# Reshaping a nanobody against a DUF6950 family protein

The target was a DUF6950 family protein from the Rhizobium/Agrobacterium group: MMCIEGALRAYVEAAEKQPVVWGESDCSAWAAKWVGAFHGRKLSVPHWRSQVEARQLIAEAGSLAALWTKVLSEYGLQQRYGAPEAGDVGIIETQVAGQVGVIFIHDALVVWRGEPAGARFLRPHPKAIVKVWALI

The starting nanobody, numbered sequentially along its chain, was: QVQLVESGGGLVQAGGSLRLSCAASGIIFGDYALAWYRQDPGKQRALVARIIDERFNLYDDSVKGRFTISRDNAKNTVHLQMNSLKPEDTAVYYCNADDDEEEKPYWGQGTQVTVSS

Predicted complex (target, then binder):
């Protein structure tokens, strides 16, 4: 089995060449595909094609974290309450964009897809981490 | 005032090596993701390598195993070690520092790398 860090690096490198497309490679879709690729089966996620549709789905769920909780619990991932580990996915709170979906790399470094393209990196304050789901 | 200054470019024969360096003034590189980009005539700049921290760096497939990006935060520099150079590596190479959260990238003036066959 390829180590998680190696698989994650390859996944991020592929994203550097790709535009962000709502419903296909935005921060939520991209993180969902990472989980699905790692486990060899797709997540069952609602469909969206635009920022407006994404905001409607989030509003219906109550928050992005609530939406992810429903999707990931149905998939069988467990919430992690301790320190995030490489490959885990989660929600962080940002000042500009509100809640965003991320993949954890190491030492609180996270990566996500934000417009217009490529991968973005951040080290959120511990208090900004809303929820974490264990990849394994 | 922020300045990024590249050095180390030039003419080299295929199979040879070059080491590009980029020094910054007006910013502290430790706060930034650092990268090298290349630009071919008439095209957009393309990522060659990016270093996020000492444990996580990214490379374009065409340079993996041949190029190594590194940073020296004490000297406020970033480097690109270019080995096993090919004529296809000929381009202008740019140093880049970016704070992804603020989306305020800084660029150097570029340094020409020319690889003859």
């Amino acid at each position: 089995m390829m180590c998680i860090e190696g698989a994650l690096r390859a996944y991020v490198e592929a994203a550097e060449k790709q535009p962000v497309v709502w419903g296909e490679s935005d921060c939520s879709a991209w993180a969902a595909k990472w989980v699905g690729a790692f486990h060899g089966r797709k997540l069952s996620v609602p469909h969206w094609r635009s920022q407006v549709e994404a905001r409607q789905l989030i509003a219906e769920a109550g928050s992005l974290a609530a939406l992810w909780t429903k999707v990931l619990s149905e998939y069988g991932l467990q919430q992690r309450y301790g320190a995030p580990e490489a490959g885990d996915v989660g929600i962080i709170e940002t000042q500009v964009a509100g809640q965003v979906g991320v993949i954890f790399i190491h030492d609180a470094l996270v990566v996500w897809r934000g417009e217009p393209a490529g991968a973005r990196f951040l080290r959120p304050h511990p208090k900004a981490i809303v929820k974490v789901w264990a990849l394994i | 005032q922020v300045q990024l200054v590249e050095s180390g470019g030039g003419l080299v024969q295929a199979g040879g090596s070059l080491r590009l360096s980029c020094a910054a003034s007006g910013i502290i590189f430790g706060d930034y993701a650092l990268a090298w980009y290349r630009q071919d005539p008439g095209k957009q700049r393309a990522l060659v390598a990016r270093i996020i921290d000492e444990r996580f760096n990214l490379y374009d497939d065409s340079v993996k195993g041949r190029f190594t990006i590194s940073r020296d935060n004490a000297k406020n520099t970033v480097h690109l070690q270019m080995n096993s150079l090919k004529p296809e590596d000929t381009a202008v190479y740019y140093c880049n520092a970016d704070d992804d959260e603020e989306e305020k990238p800084y660029w150097g003036q570029g340094t020409q790398v020319t690889v003859s066959s």

All structures and outcomes here were predicted computationally, and none was tested by experiment.

## 1. Positions 50, 58 and 101

With arginine 50 to methionine, leucine 58 to phenylalanine and glutamate 101 to serine in the binder, the modelled complex seemed far more loosely bound. In the parent, here the starting design, Arg50 formed a salt bridge with target Glu16, Leu58 lay against target Val12, Glu13, Glu16 and Phe121, and Glu101 touched target Leu122. The variant could not be placed reliably, perhaps because it lost a charge pair and added bulk beside the same target helix. It was discarded.

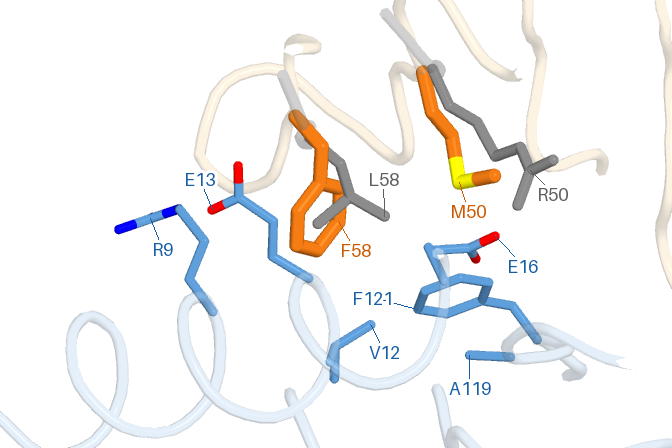
Leucine 58 to phenylalanine and arginine 50 to methionine, with old side chains gray, new ones orange, and target residues, including Glu16 and Phe121, blue. In every panel, a dashed line is a polar contact in that particular model; only those that persist from model to model count as bonds in the text.

## 2. Positions 31, 33 and 52

Once aspartate 31 to glycine, alanine 33 to proline and isoleucine 52 to valine were made, the predicted interaction was about as strong as the parent's. Position 31 had no stable contact either way, and Pro33 only grazed target Phe121. Valine, one carbon smaller than isoleucine, still packed against target Leu109 and Phe121, which probably explained the small effect. The parent was kept.

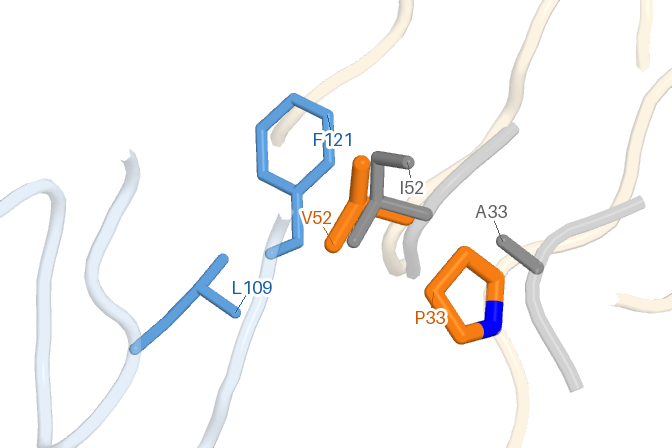
Isoleucine 52 to valine and alanine 33 to proline, with target Leu109 and Phe121.

## 3. Positions 53, 56 and 59

Once aspartate 53 to leucine, phenylalanine 56 to valine and tyrosine 59 to phenylalanine were in the sequence, predicted affinity was much lower. No dependable binding mode emerged. Asp53 had made a hydrogen bond to target His106 and a salt bridge to target Arg123, neither possible for a leucine side chain. Phe56 had nestled among target Arg9, Val12, Ile105 and Phe121, a space valine would probably underfill. Tyr59 bonded to target Glu13 through backbone, making its hydroxyl a less likely culprit.

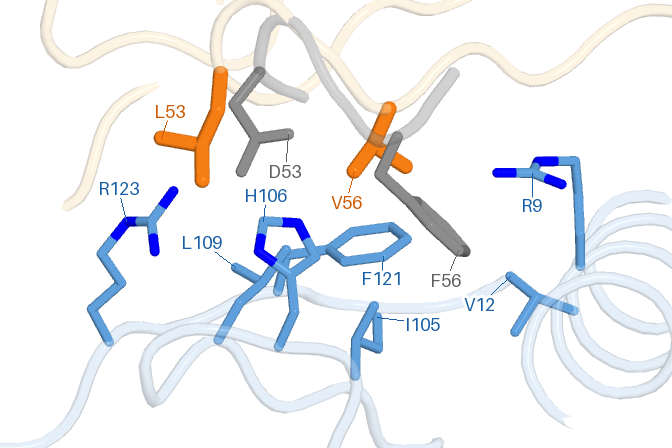
Phenylalanine 56 to valine and aspartate 53 to leucine, laid onto the parent's pose, with target Ile105, His106, Phe121 and Arg123.

## 4. Positions 50 and 58

With arginine 50 to glycine and leucine 58 to phenylalanine, the binder's computed affinity fell steeply. Its placement became uncertain, as in the first variant, but this time with Glu101 intact. Changing these two neighbours of target Glu16 was therefore enough, although the lost arginine and the added ring could not be judged separately.

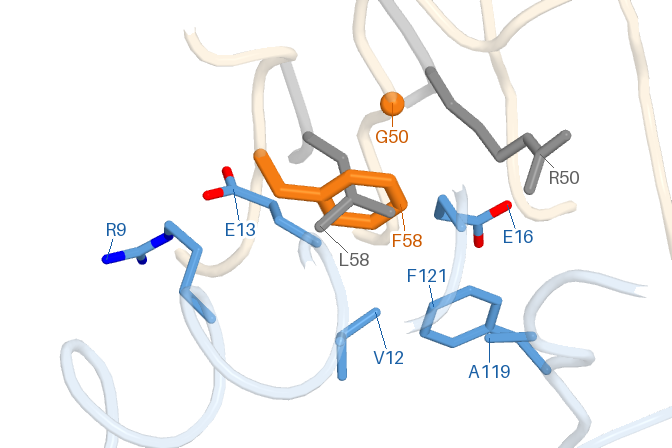
Leucine 58 to phenylalanine and arginine 50 to glycine, with target Val12, Glu13, Glu16 and Phe121.

## 5. Positions 52, 57 and 59

For the variant with isoleucine 52 to aspartate, asparagine 57 to aspartate and tyrosine 59 to phenylalanine, predicted affinity fell far below the parent's. There was no trustworthy structure to inspect. Since positions 57 and 59 had made backbone hydrogen bonds, the likeliest cost was at 52, where a carboxylate would have to shed water against hydrophobic target Leu109 and Phe121.

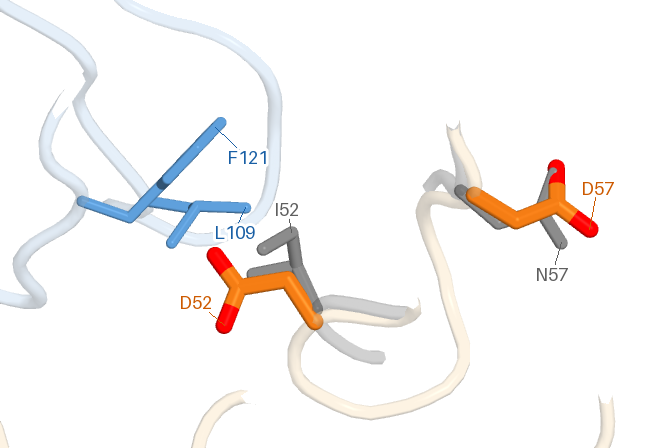
Isoleucine 52 to aspartate and asparagine 57 to aspartate, laid onto the parent's pose, with target Leu109 and Phe121.

## 6. Positions 57 and 103

With asparagine 57 to threonine and glutamate 103 to aspartate, the modelled complex seemed about as tightly bound. Thr57 lost the backbone hydrogen bond to target Arg9 and only brushed that residue and target Glu13, suggesting the bond was dispensable. The shorter Asp103 preserved the salt bridge to target Arg120. Neither change was carried forward.

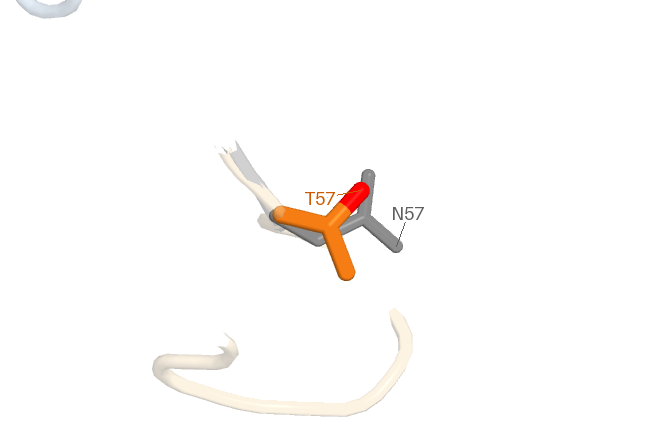
Asparagine 57 to threonine, with no target residue near enough to be drawn.

## 7. Positions 53, 56 and 103

Once aspartate 53 to serine, phenylalanine 56 to tyrosine and glutamate 103 to lysine were made, the predicted interaction was severely undermined. The binder found no convincing position. Target Arg123 and Arg120 had each lost an acidic partner, and lysine could repel the latter. Tyrosine also brought a hydroxyl to a largely nonpolar site, so any of the three could have contributed.

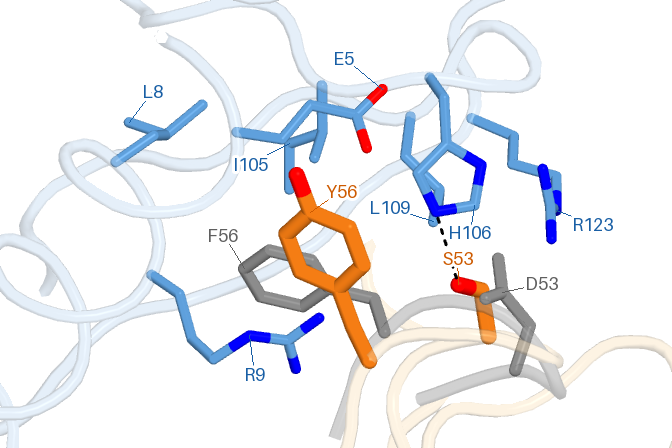
Phenylalanine 56 to tyrosine and aspartate 53 to serine, with target Arg9, Ile105, His106 and Arg123.

## 8. Positions 53, 55 and 57

Once aspartate 53 to leucine, arginine 55 to threonine and asparagine 57 to glutamine were in place, expected affinity was far lower. Arg55 had paired with target Glu5 and Asp107 while resting on target His106, which Asp53 also held. Removing both charges plausibly dismantled this polar cluster, though the variant's structure was too uncertain to show it.

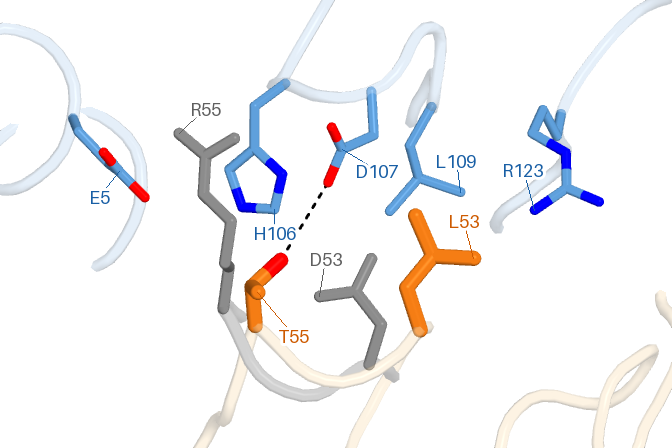
Arginine 55 to threonine and aspartate 53 to leucine, with target Glu5, His106, Asp107 and Arg123.

## 9. Positions 52, 53 and 59

With isoleucine 52 to tryptophan, aspartate 53 to asparagine and tyrosine 59 to histidine, predicted affinity dropped sharply. No reliable complex was obtained. Tryptophan may have been too large for the space against target Leu109 and Phe121, and asparagine, despite resembling aspartate in shape, lacked the charge to pair with target Arg123.

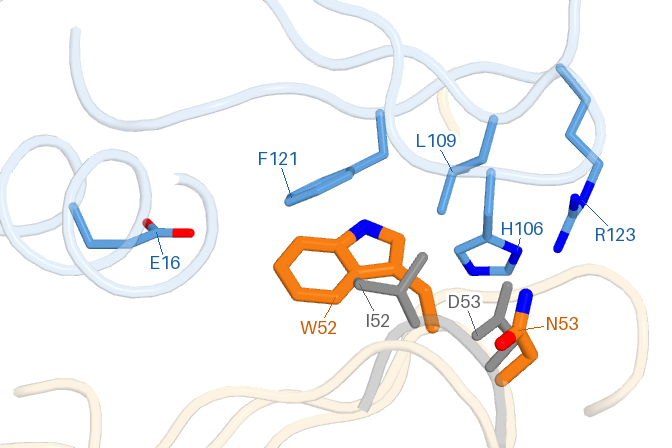
Isoleucine 52 to tryptophan and aspartate 53 to asparagine, laid onto the parent's pose, with target Leu109, Phe121 and Arg123.

## 10. Positions 53, 101 and 103

For the variant with aspartate 53 to glutamine, glutamate 101 to valine and glutamate 103 to arginine, computed affinity fell a long way. Its binding geometry was unresolved. All three acids had faced the target stretch from Arg120 to Arg123, so removing them and adding a positive charge probably spoiled the electrostatic match. The starting design remained the parent.

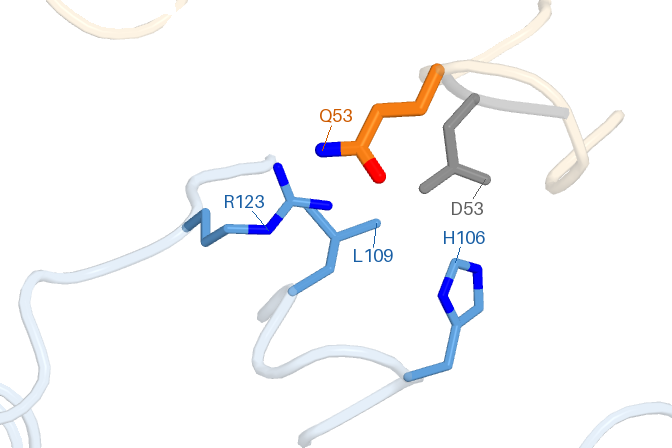
Aspartate 53 to glutamine, with target His106, Leu109 and Arg123.

## 11. Positions 58, 98 and 102

With leucine 58 to threonine, aspartate 98 to arginine and glutamate 102 to tyrosine, the modelled complex seemed more tightly bound. Thr58 gave up much of leucine's packing but stayed against target Glu13 and gained a hydrogen bond to target Glu16. A small hydroxyl side chain may have suited this acidic helix face better.

Positions 98 and 102 had previously made no lasting contact. Tyr102 now grazed target Gln95, while Arg98 approached target Arg120, a meeting of like charges that did not explain a gain. No single change could be credited, and all three passed into the new parent.

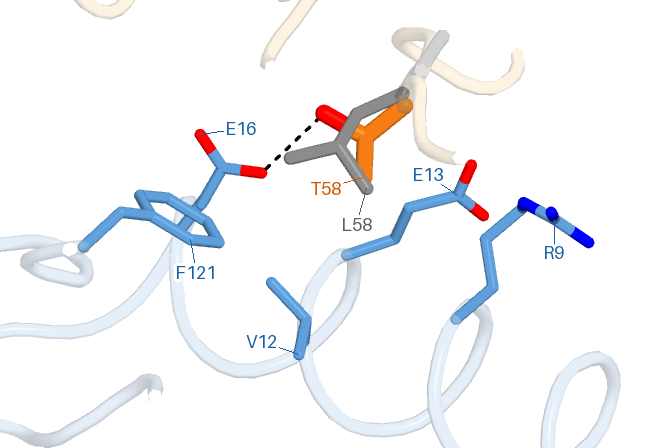
Leucine 58 to threonine, with target Val12, Glu13, Glu16 and Phe121.

## 12. Positions 56 and 98

Once phenylalanine 56 to serine and arginine 98 to lysine were made, the predicted interaction was greatly weakened. The binder no longer had a well-defined position. Lysine preserved the charge at 98, so suspicion fell mainly on serine, which could hardly replace the ring among target Arg9, Val12, Ile105 and Phe121.

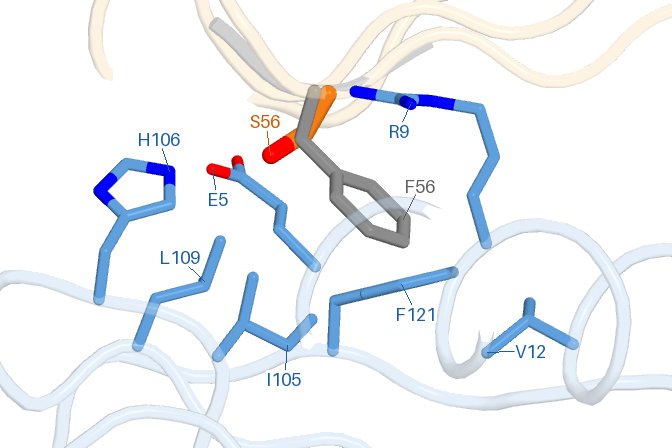
Phenylalanine 56 to serine, laid onto the parent's pose, with target Arg9, Val12, Ile105 and Phe121.

## 13. Positions 52, 55 and 101

Once isoleucine 52 to proline, arginine 55 to phenylalanine and glutamate 101 to phenylalanine were in the sequence, expected affinity was essentially unchanged. Pro52 still covered target Leu109 and Phe121. Phe55 stayed on target His106 but lost the links to target Asp107 and Arg9, and Phe101 exchanged target Gln95 and Leu122 for Val96.

The binder also shifted. Its Gly30 and Asp31 gained backbone hydrogen bonds to target Arg123, and its Arg50 bonded to the backbone of target Ala119. Meanwhile Asp53 lost its salt bridge to target Arg123, Phe56 left target Val12, and Asp100 stopped packing against target Arg120. Gains and losses apparently cancelled, and the parent was retained.

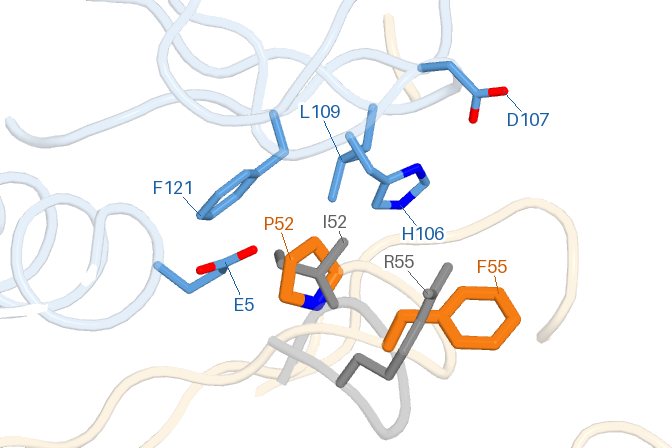
Arginine 55 to phenylalanine and isoleucine 52 to proline, with target His106, Asp107, Leu109 and Phe121.

## 14. Positions 33 and 52

With alanine 33 to proline and isoleucine 52 to valine, the binder's predicted affinity rose. Pro33 packed against target Phe121, where alanine had made no steady contact, and Val52 kept hold of target Leu109 and Phe121. Fuller burial of that ring was a plausible reason. The same pair had brought no gain in variant 2, which also carried Gly31 and lacked the changes at 58, 98 and 102, so context appeared to matter. This variant became the parent.

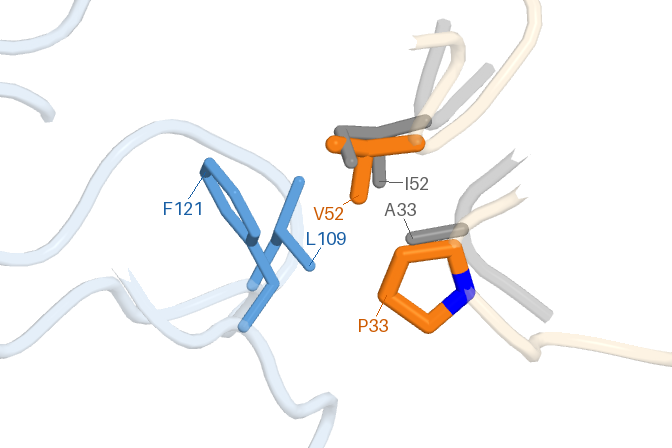
Isoleucine 52 to valine and alanine 33 to proline, with target Leu109 and Phe121.

## 15. Positions 57, 102 and 105

For the variant with asparagine 57 to serine, tyrosine 102 to arginine and proline 105 to glutamate, computed affinity rose above the parent's. Ser57 kept the backbone hydrogen bond to target Arg9. Arg102 only skimmed target Gln95 and Val96, against which the parent's tyrosine had packed, and binder position 105 made no stable contact before or after. The unchanged Glu101 gained a hydrogen bond to target Gln95, perhaps through a loop adjustment, but the contacts explained the gain only partly. All three changes were kept.

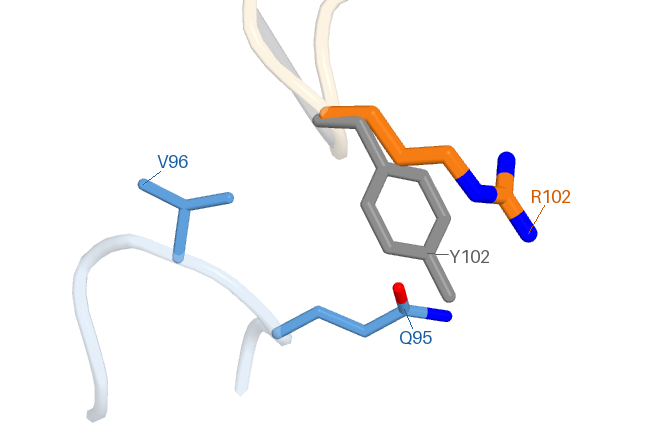
Tyrosine 102 to arginine, with target Gln95 and Val96.

## 16. Positions 55, 57 and 100

With arginine 55 to glycine, serine 57 to arginine and aspartate 100 to asparagine, the modelled complex seemed more loosely bound. Positions 55 and 57 kept their backbone bonds to target Arg9, but Gly55 lost target His106 and Asp107. Asn100 still bonded to the backbone of target Phe121 while forfeiting the salt bridge to target Arg120.

Elsewhere, binder Arg50 and Glu101 stopped packing against target Glu16 and Leu122, respectively, and Arg98 lost a hydrogen bond to the backbone of target Ala119. The missing charge pairs were a likely cause of the decline, and the parent stood.

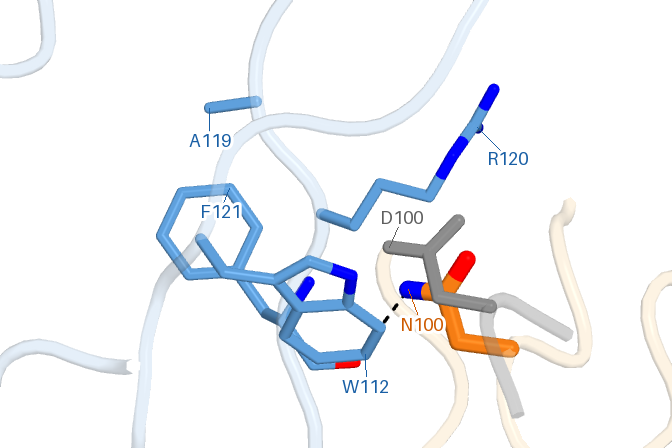
Aspartate 100 to asparagine, with target Trp112, Ala119, Arg120 and Phe121.

## 17. Positions 56, 58 and 98

Once phenylalanine 56 to isoleucine, threonine 58 to alanine and arginine 98 to leucine were made, the predicted interaction was badly undermined. No credible binding mode remained. The new side chains could not reproduce the hydrogen bonds from Thr58 to target Glu16 or from Arg98 to target Ala119, and branched isoleucine was probably a poor substitute for a flat ring. The variant was dropped.

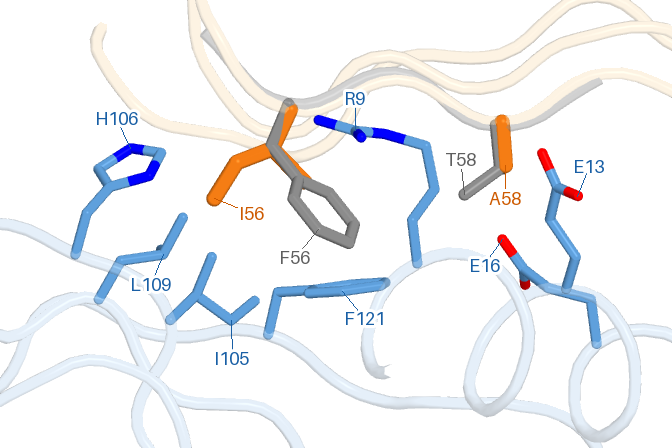
Phenylalanine 56 to isoleucine and threonine 58 to alanine, laid onto the parent's pose, with target Arg9, Glu16, Ile105 and Phe121.

## The final design and what the target wants

The best design was variant 15, predicted to bind far better than the start. It carried Pro33, Val52, Ser57, Thr58, Arg98, Arg102 and Glu105.

Its sequence was: QVQLVESGGGLVQAGGSLRLSCAASGIIFGDYPLAWYRQDPGKQRALVARIVDERFSTYDDSVKGRFTISRDNAKNTVHLQMNSLKPEDTAVYYCNARDDEREKEYWGQGTQVTVSS

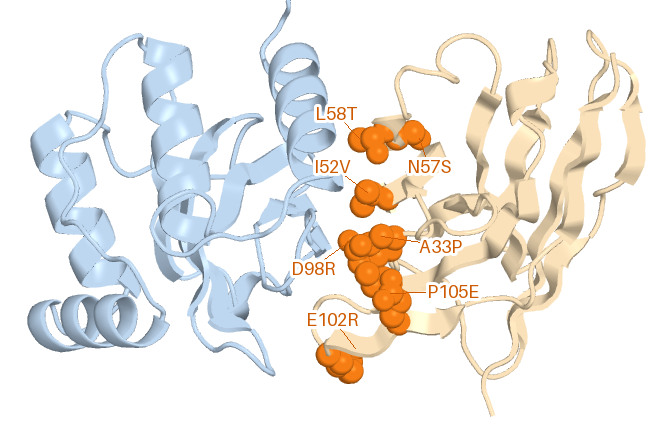
The final complex, with the target pale blue, the binder pale orange, and side chains that differ from the start as orange spheres.

The predictions favored a hydrophobic centre around target Phe121, built from binder Phe56 and a compact nonpolar residue at 52, best as valine together with Pro33. Around it they favored matched charges: Arg50 and Lys64 facing target Glu16 and Glu13, Asp31 and Asp53 facing target Arg123, and Asp100 facing target Arg120. Arg55 paired with target Asp107, though phenylalanine was tolerated there in a shifted complex. A small hydrogen-bonding threonine appeared to suit binder position 58, while 57 accepted asparagine, serine or threonine.

The predictions disfavored every variant that replaced binder Arg50, Asp53 or Phe56, as well as those with aspartate or tryptophan at 52, phenylalanine at 58, or a positive charge at 103. Each of those changes came with others, so the most persuasive warnings were the most often repeated ones, against losing the acid at 53 or the phenylalanine at 56.